The target is a DUF3558 domain-containing protein from Streptomyces.

Target sequence: MRPETLLTSGFFAALALTAVGMLTGCSGSDEGKNYAVPKSFCGVSLNPDLIDELLPSGNKIGVQEKNPVPSLKRCQVNVDGKVALRVNQEWWQEGDTVVDVAQGVPQVKSAVLADDSDFLLTGTGAVQQARCTGSERPGRVLFITAQVYADGVDDSEAMQKLITAYTRAVEGSAVCR

Starting minibinder: MKDKKLTFEFKLKKYKDKKGEYYKLIVYVIDGDDVYEQEYDSRKEDPDLFDELLDFFNINPDNIDDFTGRRSFFLD

Backbone model:
């Protein structure tokens, strides 16, 4: 396939093949958040507080799974019809690092990787490698990326808790065994 | 079957003229030794297509006026 074909409207239109779904739980306890965060996040079970801490005030929540390309599984949370948070599972080539992945993640572009660190993190984004014990994808490695889109949400402690828990959940799943 | 990997280098930049503000997105597709370039202009492109391009590259223009980035993915 020629790369010029990939940049045409036909290519990108095909990438938008995802069902828009809204998952609403019952919760009335948060005054600024008139919605409930579900316990399952695109097939990943998490403490919903980890997601909630990175979401804005609003009235309606939606959770969508998208696969823009075969190597990318995107879990997206919308609040009041606007993208608020994304968490992605991204397959990369063996040898790629969190710094390589971060070049495509605006929220962590300026973050500096400390020696011995296996993730990059800011209050609005994160990149972490999942340490899979097995995989049906030889020569590939899995990264988890998270991105806050909502204005006024910037919380590095909440982001660290989310990326760590999400990565651990993925490591224990069939994707990584 | 051979793995197919494409690498994208891209640059989003905000511009201003007499009519107001607009964006250009320049995309380089790297396929081995071959490099292809395409420019998209938010005034010239279908607005839905331009938004889908930004969505593909994980760019929220509301918070970003200038971003140069790189990402790779496998097609299979």
């Amino acid at each position: 396939m020629r790369p010029e074909t990939l940049l045409t409207s036909g290519f990108f239109a095909a990438l938008a093949l995802t069902a828009v779904g809204m998952l609403t739980g019952c919760s009335g306890s948060d005054e600024g958040k008139n919605y409930a965060v579900p316990k399952s996040f695109c097939g990943v079970s998490l403490n919903p507080d980890l997601i909630d801490e990175l979401l804005p005030s609003g009235n309606k929540i939606g959770v969508q799974e998208k696969n823009p390309v075969p190597s990318l599984k995107r879990c997206q949370v919308n609040v009041d019809g606007k993208v608020a948070l994304r968490v992605n599972q991204e397959w990369w080539q063996e040898g790629d690092t969190v710094v390589d992945v971060a070049q495509g993640v605006p929220q962590v572009k300026s973050a500096v990787l400390a020696d011995d660190s296996d993730f990059l993190l800011t209050g609005t984004g994160a990149v972490q490698q999942a340490r899979c014990t097995g995989s049906e994808r030889p020569g590939r490695v899995l990264f988890i990326t998270a991105q806050v889109y909502a204005d006024g949400v910037d919380d590095s402690e909440a982001m660290q808790k989310l990326i760590t828990a999400y990565t651990r959940a993925v490591e224990g799943s069939a994707v990584c065994r | 079957m051979k793995d197919k990997k494409l690498t994208f280098e891209f640059k989003l930049k905000k511009y201003k003229d007499k009519k107001g503000e607009y964006y250009k997105l320049i995309v380089y597709v790297i396929d081995g030794d071959d490099v292809y370039e395409q420019e998209y202009d938010s005034r010239k492109e279908d607005p839905d297509l331009f938004d889908e391009l930004l969505d593909f590259f994980n760019i929220n223009p509301d918070n970003i006026d200038d971003f140069t980035g790189r990402r790779s993915f496998f097609l299979d």

All structures and effects on binding described here are computational predictions, not measurements.

## Step 1: p.Glu52Tyr/p.Arg70Ala

Binder Glu52, in the helix, grazes target Phe12 and Ala13. Arg70, in the fourth strand, forms backbone-to-backbone hydrogen bonds with target Gln103 and Gly104. Predicted affinity decreases sharply, and the starting design remains the parent. The variant cannot be placed reliably on the target, and either replacement could be responsible.

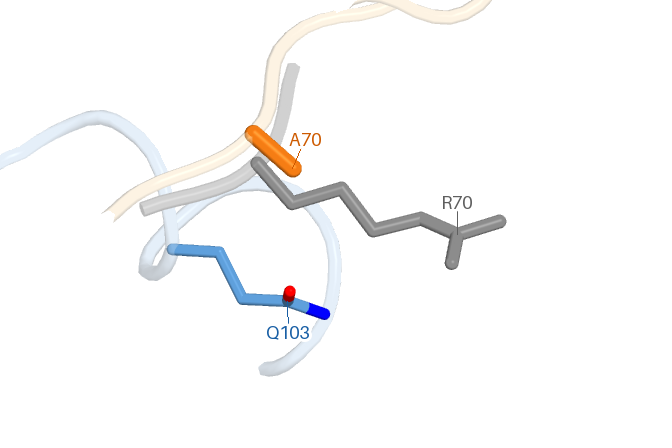
Binder p.Arg70Ala beside target Gln103, with the old side chain gray, the new one orange and the target blue. Dashes in these pictures mark polar contacts in a single prediction; some don't hold up in repeat predictions, and the text doesn't count them.

## Step 2: p.Arg70Thr/p.Phe74Gln

Arg70 changes again, along with strand neighbor Phe74, which rests against target Trp92, Gln93 and Arg140 and hydrogen-bonds to Ser71 through its backbone. This variant ranks far worse and is dropped. Its position is uncertain. Polar glutamine may cover the tryptophan poorly, though Thr70 could also contribute.

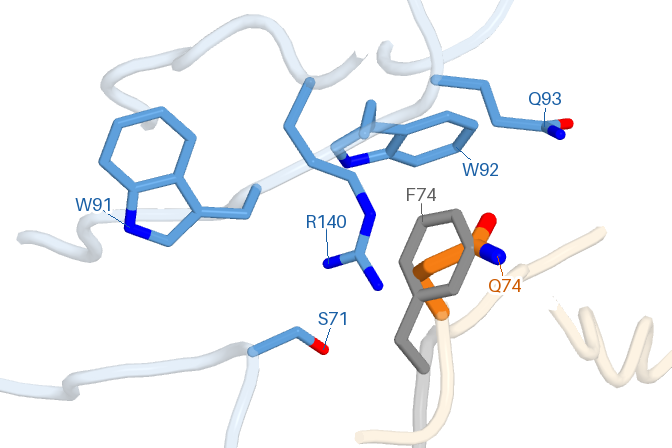
Binder p.Phe74Gln with target Ser71, Trp91, Trp92, Gln93 and Arg140.

## Step 3: p.Leu49Arg/p.Phe74Leu

Leu49, in the binder's helix, touches target Ser9, while Phe74 covers the target's Trp92 patch. The ranking is essentially unchanged, so the parent stays. Arg49 finds no lasting partner, but Leu74 keeps the phenylalanine's contacts, suggesting that a nonpolar side chain can serve here without being aromatic.

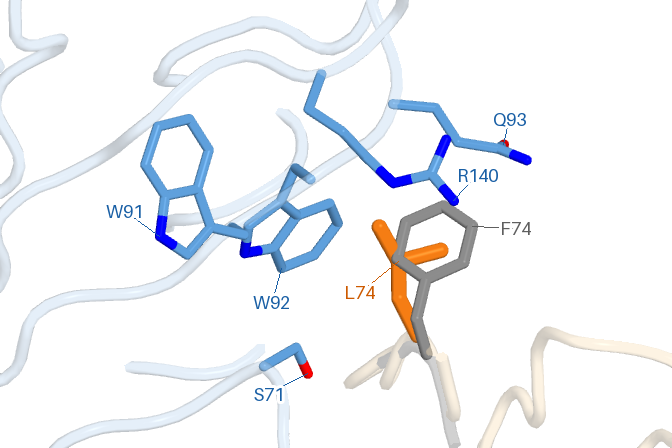
Binder p.Phe74Leu with target Ser71, Trp91, Trp92, Gln93 and Arg140.

## Step 4: p.Lys5Tyr/p.Leu49Phe

Lys5, in the binder's first strand, hydrogen-bonds to target Gln93, and Leu49 meets target Ser9. Predicted affinity increases, and this design becomes the parent.

Tyr5 lies against target Trp92 and Gln93 and hydrogen-bonds to Asp96 and the Gln93 backbone. Phe49 spreads over target Leu7, Thr8, Ser9 and Phe12. The rings plausibly bury more surface, but neither can be credited alone.

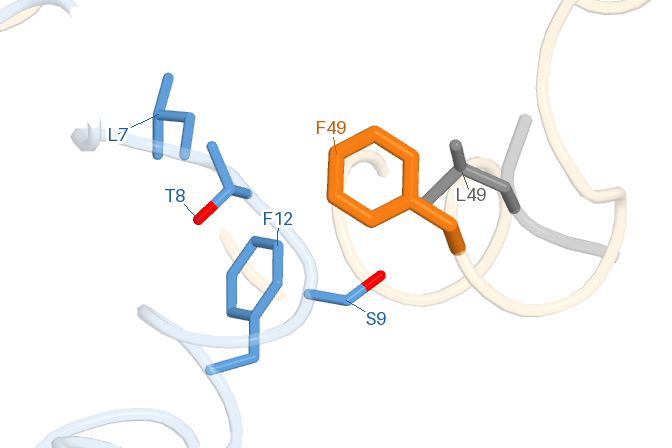
Binder p.Leu49Phe with target Leu7, Thr8, Ser9 and Phe12.

## Step 5: p.Val29Met/p.Arg71Glu

Val29, in the binder's second strand, brushes target Leu6. Arg71, in the fourth, forms a salt bridge with target Glu90 and touches Gly104, hydrogen-bonding to its backbone. The variant is expected to be a much weaker binder and is discarded. No dependable pose emerges. Glu71 would face a like charge at Glu90, although Met29 may also matter.

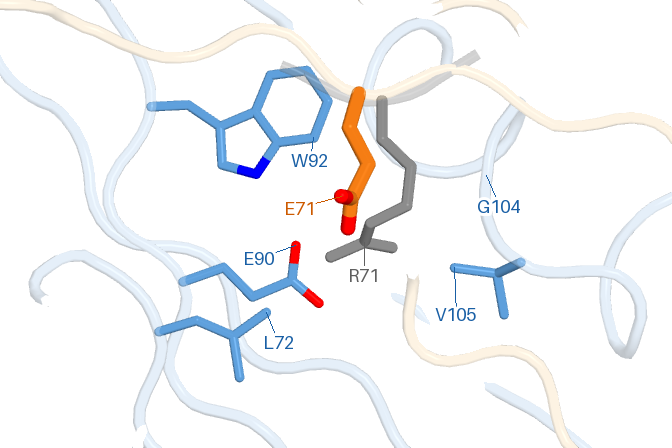
Binder p.Arg71Glu, superimposed on the parent's pose, with target Leu72, Glu90, Trp92, Gly104 and Val105.

## Step 6: p.Arg71Ala

Now the binder's Arg71, which links target Glu90 and Gly104, changes alone. Predicted affinity decreases steeply, and the parent is retained. Again the binder has no convincing placement. Alanine adds no repulsion, so losing the arginine's reach, charge and hydrogen bonding appears sufficient to unsettle the interface.

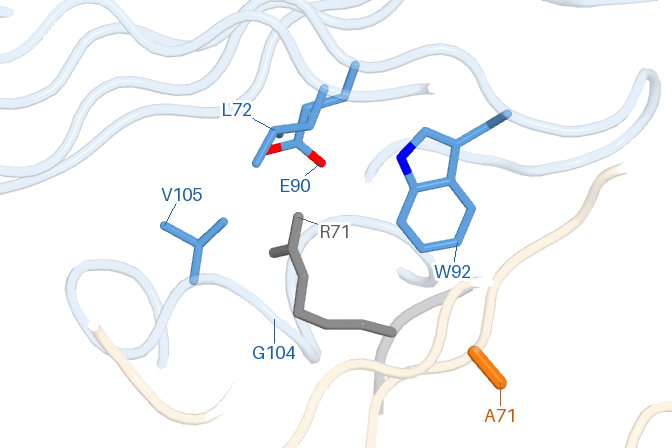
Binder p.Arg71Ala with target Leu72, Glu90, Trp92, Gly104 and Val105.

## Step 7: p.Ile59Leu

Ile59, in the loop after the binder's helix, makes only slight contact with target Arg86. The variant ranks better and takes over as parent. Leu59 settles against target Pro106. Leucine has the same size as isoleucine but branches farther from the backbone, which probably helps it meet the nonpolar proline ring.

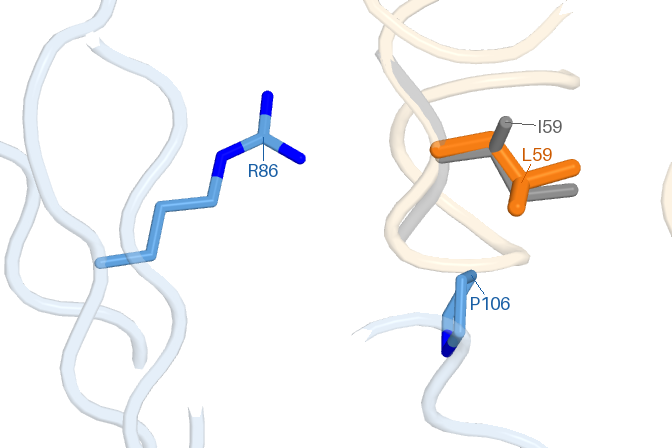
Binder p.Ile59Leu with target Arg86 and Pro106.

## Step 8: p.Asp55Gln/p.Phe74Asn

Asp55, in the binder's helix, forms salt bridges with target Lys66 and Arg86, and Phe74 still covers target Trp92. A large decrease in predicted affinity follows, so neither replacement is kept.

Gln55 hydrogen-bonds to Lys66 and touches Arg86, but lacks the charge for salt bridges. Asn74 holds only target Arg140, and binder Tyr5 also loses Trp92. Both lost charge pairing and lost nonpolar cover are plausible causes.

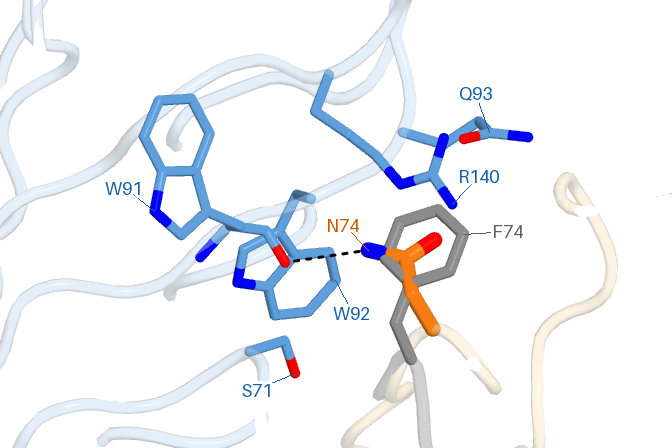
Binder p.Phe74Asn with target Ser71, Trp91, Trp92, Gln93 and Arg140.

## Step 9: p.Asn63Phe

The binder's loop residue Asn63 touches target Tyr149 and hydrogen-bonds to its backbone. Predicted affinity holds about level, and Asn63 stays. Phe63 gives up the hydrogen bond while lying along target Tyr149, Ala150 and Asp151, so the wider contact may simply offset the loss.

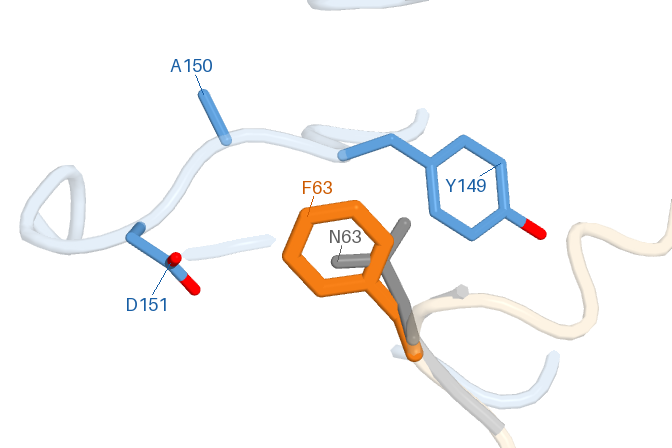
Binder p.Asn63Phe with target Tyr149, Ala150 and Asp151.

## Step 10: p.Val29Ala/p.Arg70Phe

In this parent, Val29 skims target Pro3, while Arg70 leans on target Gln103 and pairs with the backbone there and at Gly104. The variant ranks alongside the parent and is not adopted. Ala29 contacts target Pro3 and Leu7, and Phe70 preserves the arginine's interactions. Position 70 therefore seems not to need a charge, though a need for bulk remains possible.

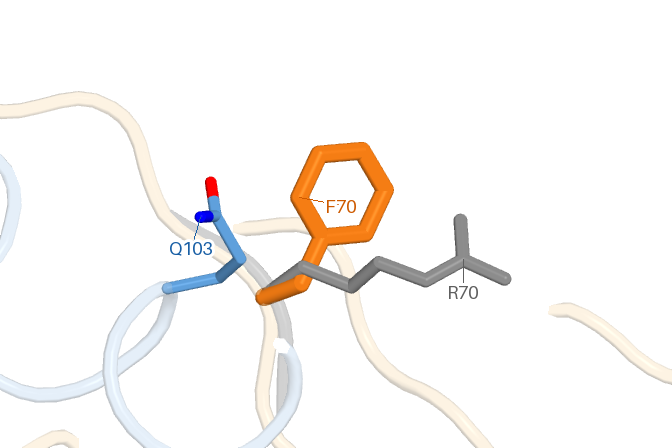
Binder p.Arg70Phe with target Gln103.

## Step 11: p.Glu9Asp/p.Phe73Leu

Glu9, in the binder's first strand, has no persistent partner on the target. Phe73, in the fourth, contacts target Val69 and Leu72. This design is expected to be a stronger binder and becomes the parent.

Asp9 also stays clear of the target, and Leu73 keeps only Val69. Elsewhere, binder Phe10 and Asn58 gain target Gly104, while Phe56 shifts from target Val69 to Pro68. The binder may seat slightly differently, but the contacts offer no clear explanation.

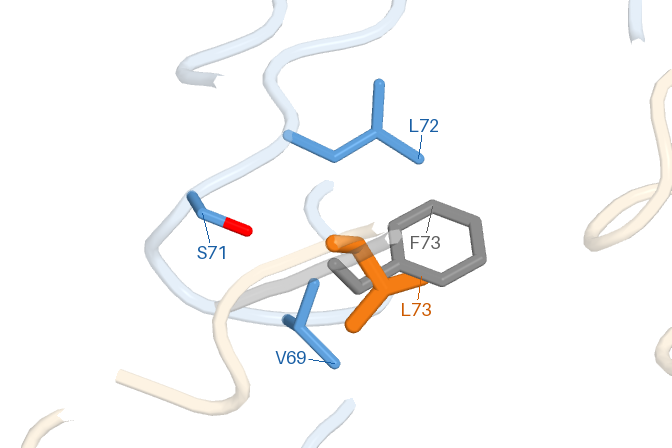
Binder p.Phe73Leu with target Val69, Ser71 and Leu72.

## Step 12: p.Glu52Lys/p.Phe56Trp

Both positions lie in the binder's helix. Glu52 touches target Phe12, and Phe56 nestles among target Leu7, Phe11, Phe12 and Pro68. Predicted affinity decreases, leaving the parent in place. Lys52 loses steady contact, and Trp56 reaches only target Val69. Tryptophan may be too large for this nonpolar cluster, although its effect cannot be separated from the lysine's.

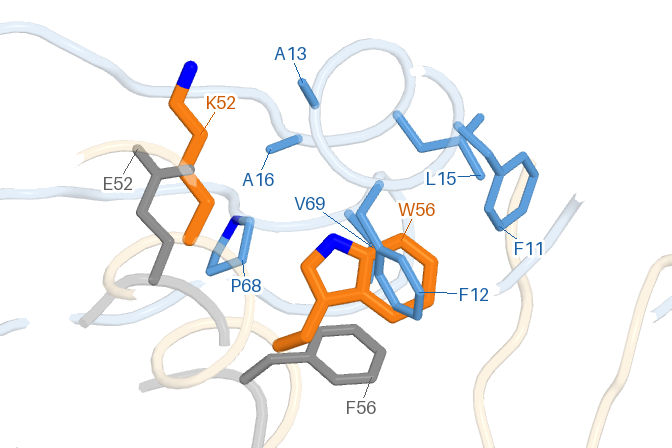
Binder p.Glu52Lys/p.Phe56Trp with target Phe11, Phe12, Ala13, Leu15, Ala16, Pro68 and Val69.

## Step 13: p.Leu73Phe/p.Leu75Phe

Binder Leu73 contacts target Val69, and Leu75, in the terminal loop, contacts target Leu6. The ranking hardly moves, and both leucines stay. Phe73 keeps Val69, while Phe75 adds target Phe11 and Val69. These gains may be balanced by binder Phe10 leaving target Gly104 and binder Asp76 losing a backbone hydrogen bond to target Arg140.

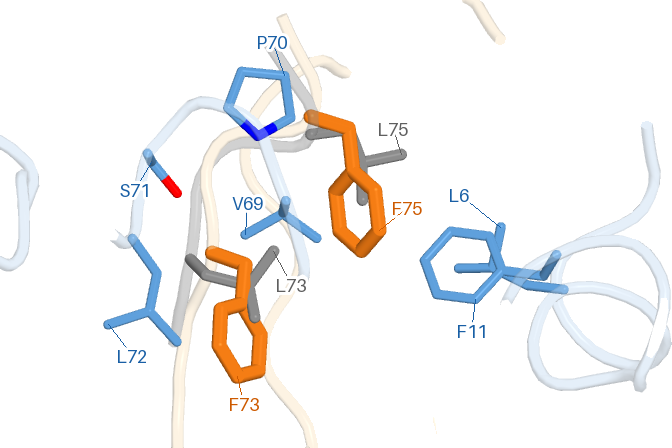
Binder p.Leu73Phe/p.Leu75Phe with target Leu6, Phe11, Val69, Pro70, Ser71 and Leu72.

## Step 14: p.Tyr5Arg/p.Phe49Asn

Binder Tyr5 engages target Trp92, Gln93 and Asp96, and Phe49 covers target Leu7 through Ser9 and Phe12. Predicted affinity is about the same, so the parent continues.

Arg5 forms a salt bridge with Asp96, Asn49 hydrogen-bonds to Ser9, and binder Val29, Gln38 and Tyr40 pick up contact with target Leu7. These interactions apparently compensate, so the rings from step 4 are only one workable solution.

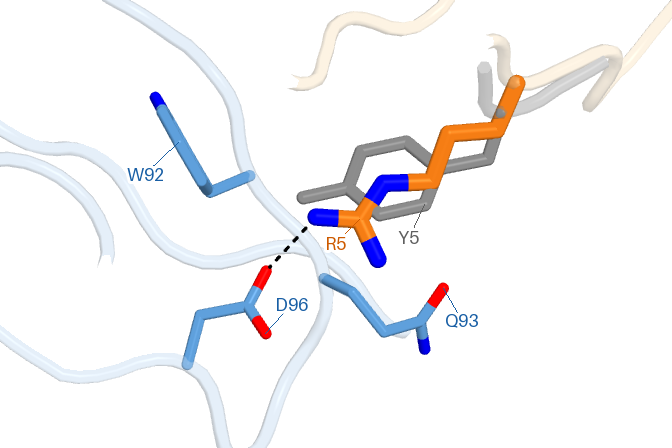
Binder p.Tyr5Arg with target Trp92, Gln93 and Asp96.

## Step 15: p.Leu53Phe

Leu53, in the binder's helix, sits against target Leu7 and Phe12. The variant ranks worse and is set aside. Phe53 retains only Phe12, and binder Phe8 and Phe49 also lose Leu7, although other residues gain it. The larger ring probably disturbs a fit that suits leucine.

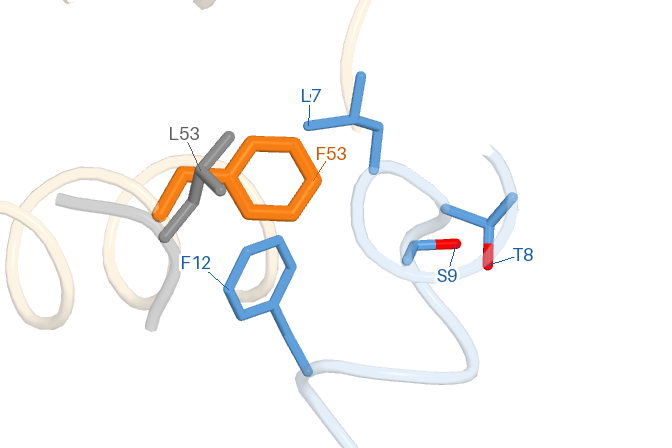
Binder p.Leu53Phe with target Leu7, Thr8, Ser9 and Phe12.

## What the target wants

The best design comes from step 11 and carries p.Lys5Tyr/p.Glu9Asp/p.Leu49Phe/p.Ile59Leu/p.Phe73Leu. It ranks far better than the start, and its interface is predicted with confidence.

Final sequence: MKDKYLTFDFKLKKYKDKKGEYYKLIVYVIDGDDVYEQEYDSRKEDPDFFDELLDFFNLNPDNIDDFTGRRSLFLD

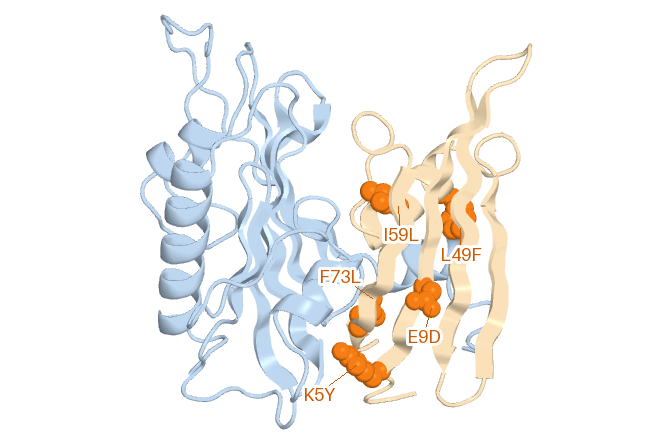
The final complex, with the target pale blue, the binder pale orange and side chains that differ from the start as orange spheres.

The predictions favor arginine at binder position 71, opposite target Glu90, and a nonpolar side chain, phenylalanine or leucine, at 74 against target Trp92. They also support keeping Asp55 beside target Lys66 and Arg86, though it is never changed alone. The binder's helix meets the target's greasy patch around Leu7 and Phe12 best with Leu53 and Phe56. Leucine is preferred to isoleucine at 59, even though its contact with target Pro106 does not persist in the final model.

There is more freedom elsewhere in the binder. Tyr5 with Phe49 ranks like Arg5 with Asn49, position 63 accepts asparagine or phenylalanine, and position 70 keeps its backbone pairing as arginine or phenylalanine.

The clearest things to avoid are removing Arg71 and enlarging Leu53 to phenylalanine. On the weaker evidence of paired replacements, the predictions also disfavor polar amides at 74, small side chains at 70, tryptophan at 56, tyrosine or lysine at 52, and loss of the charge at 55.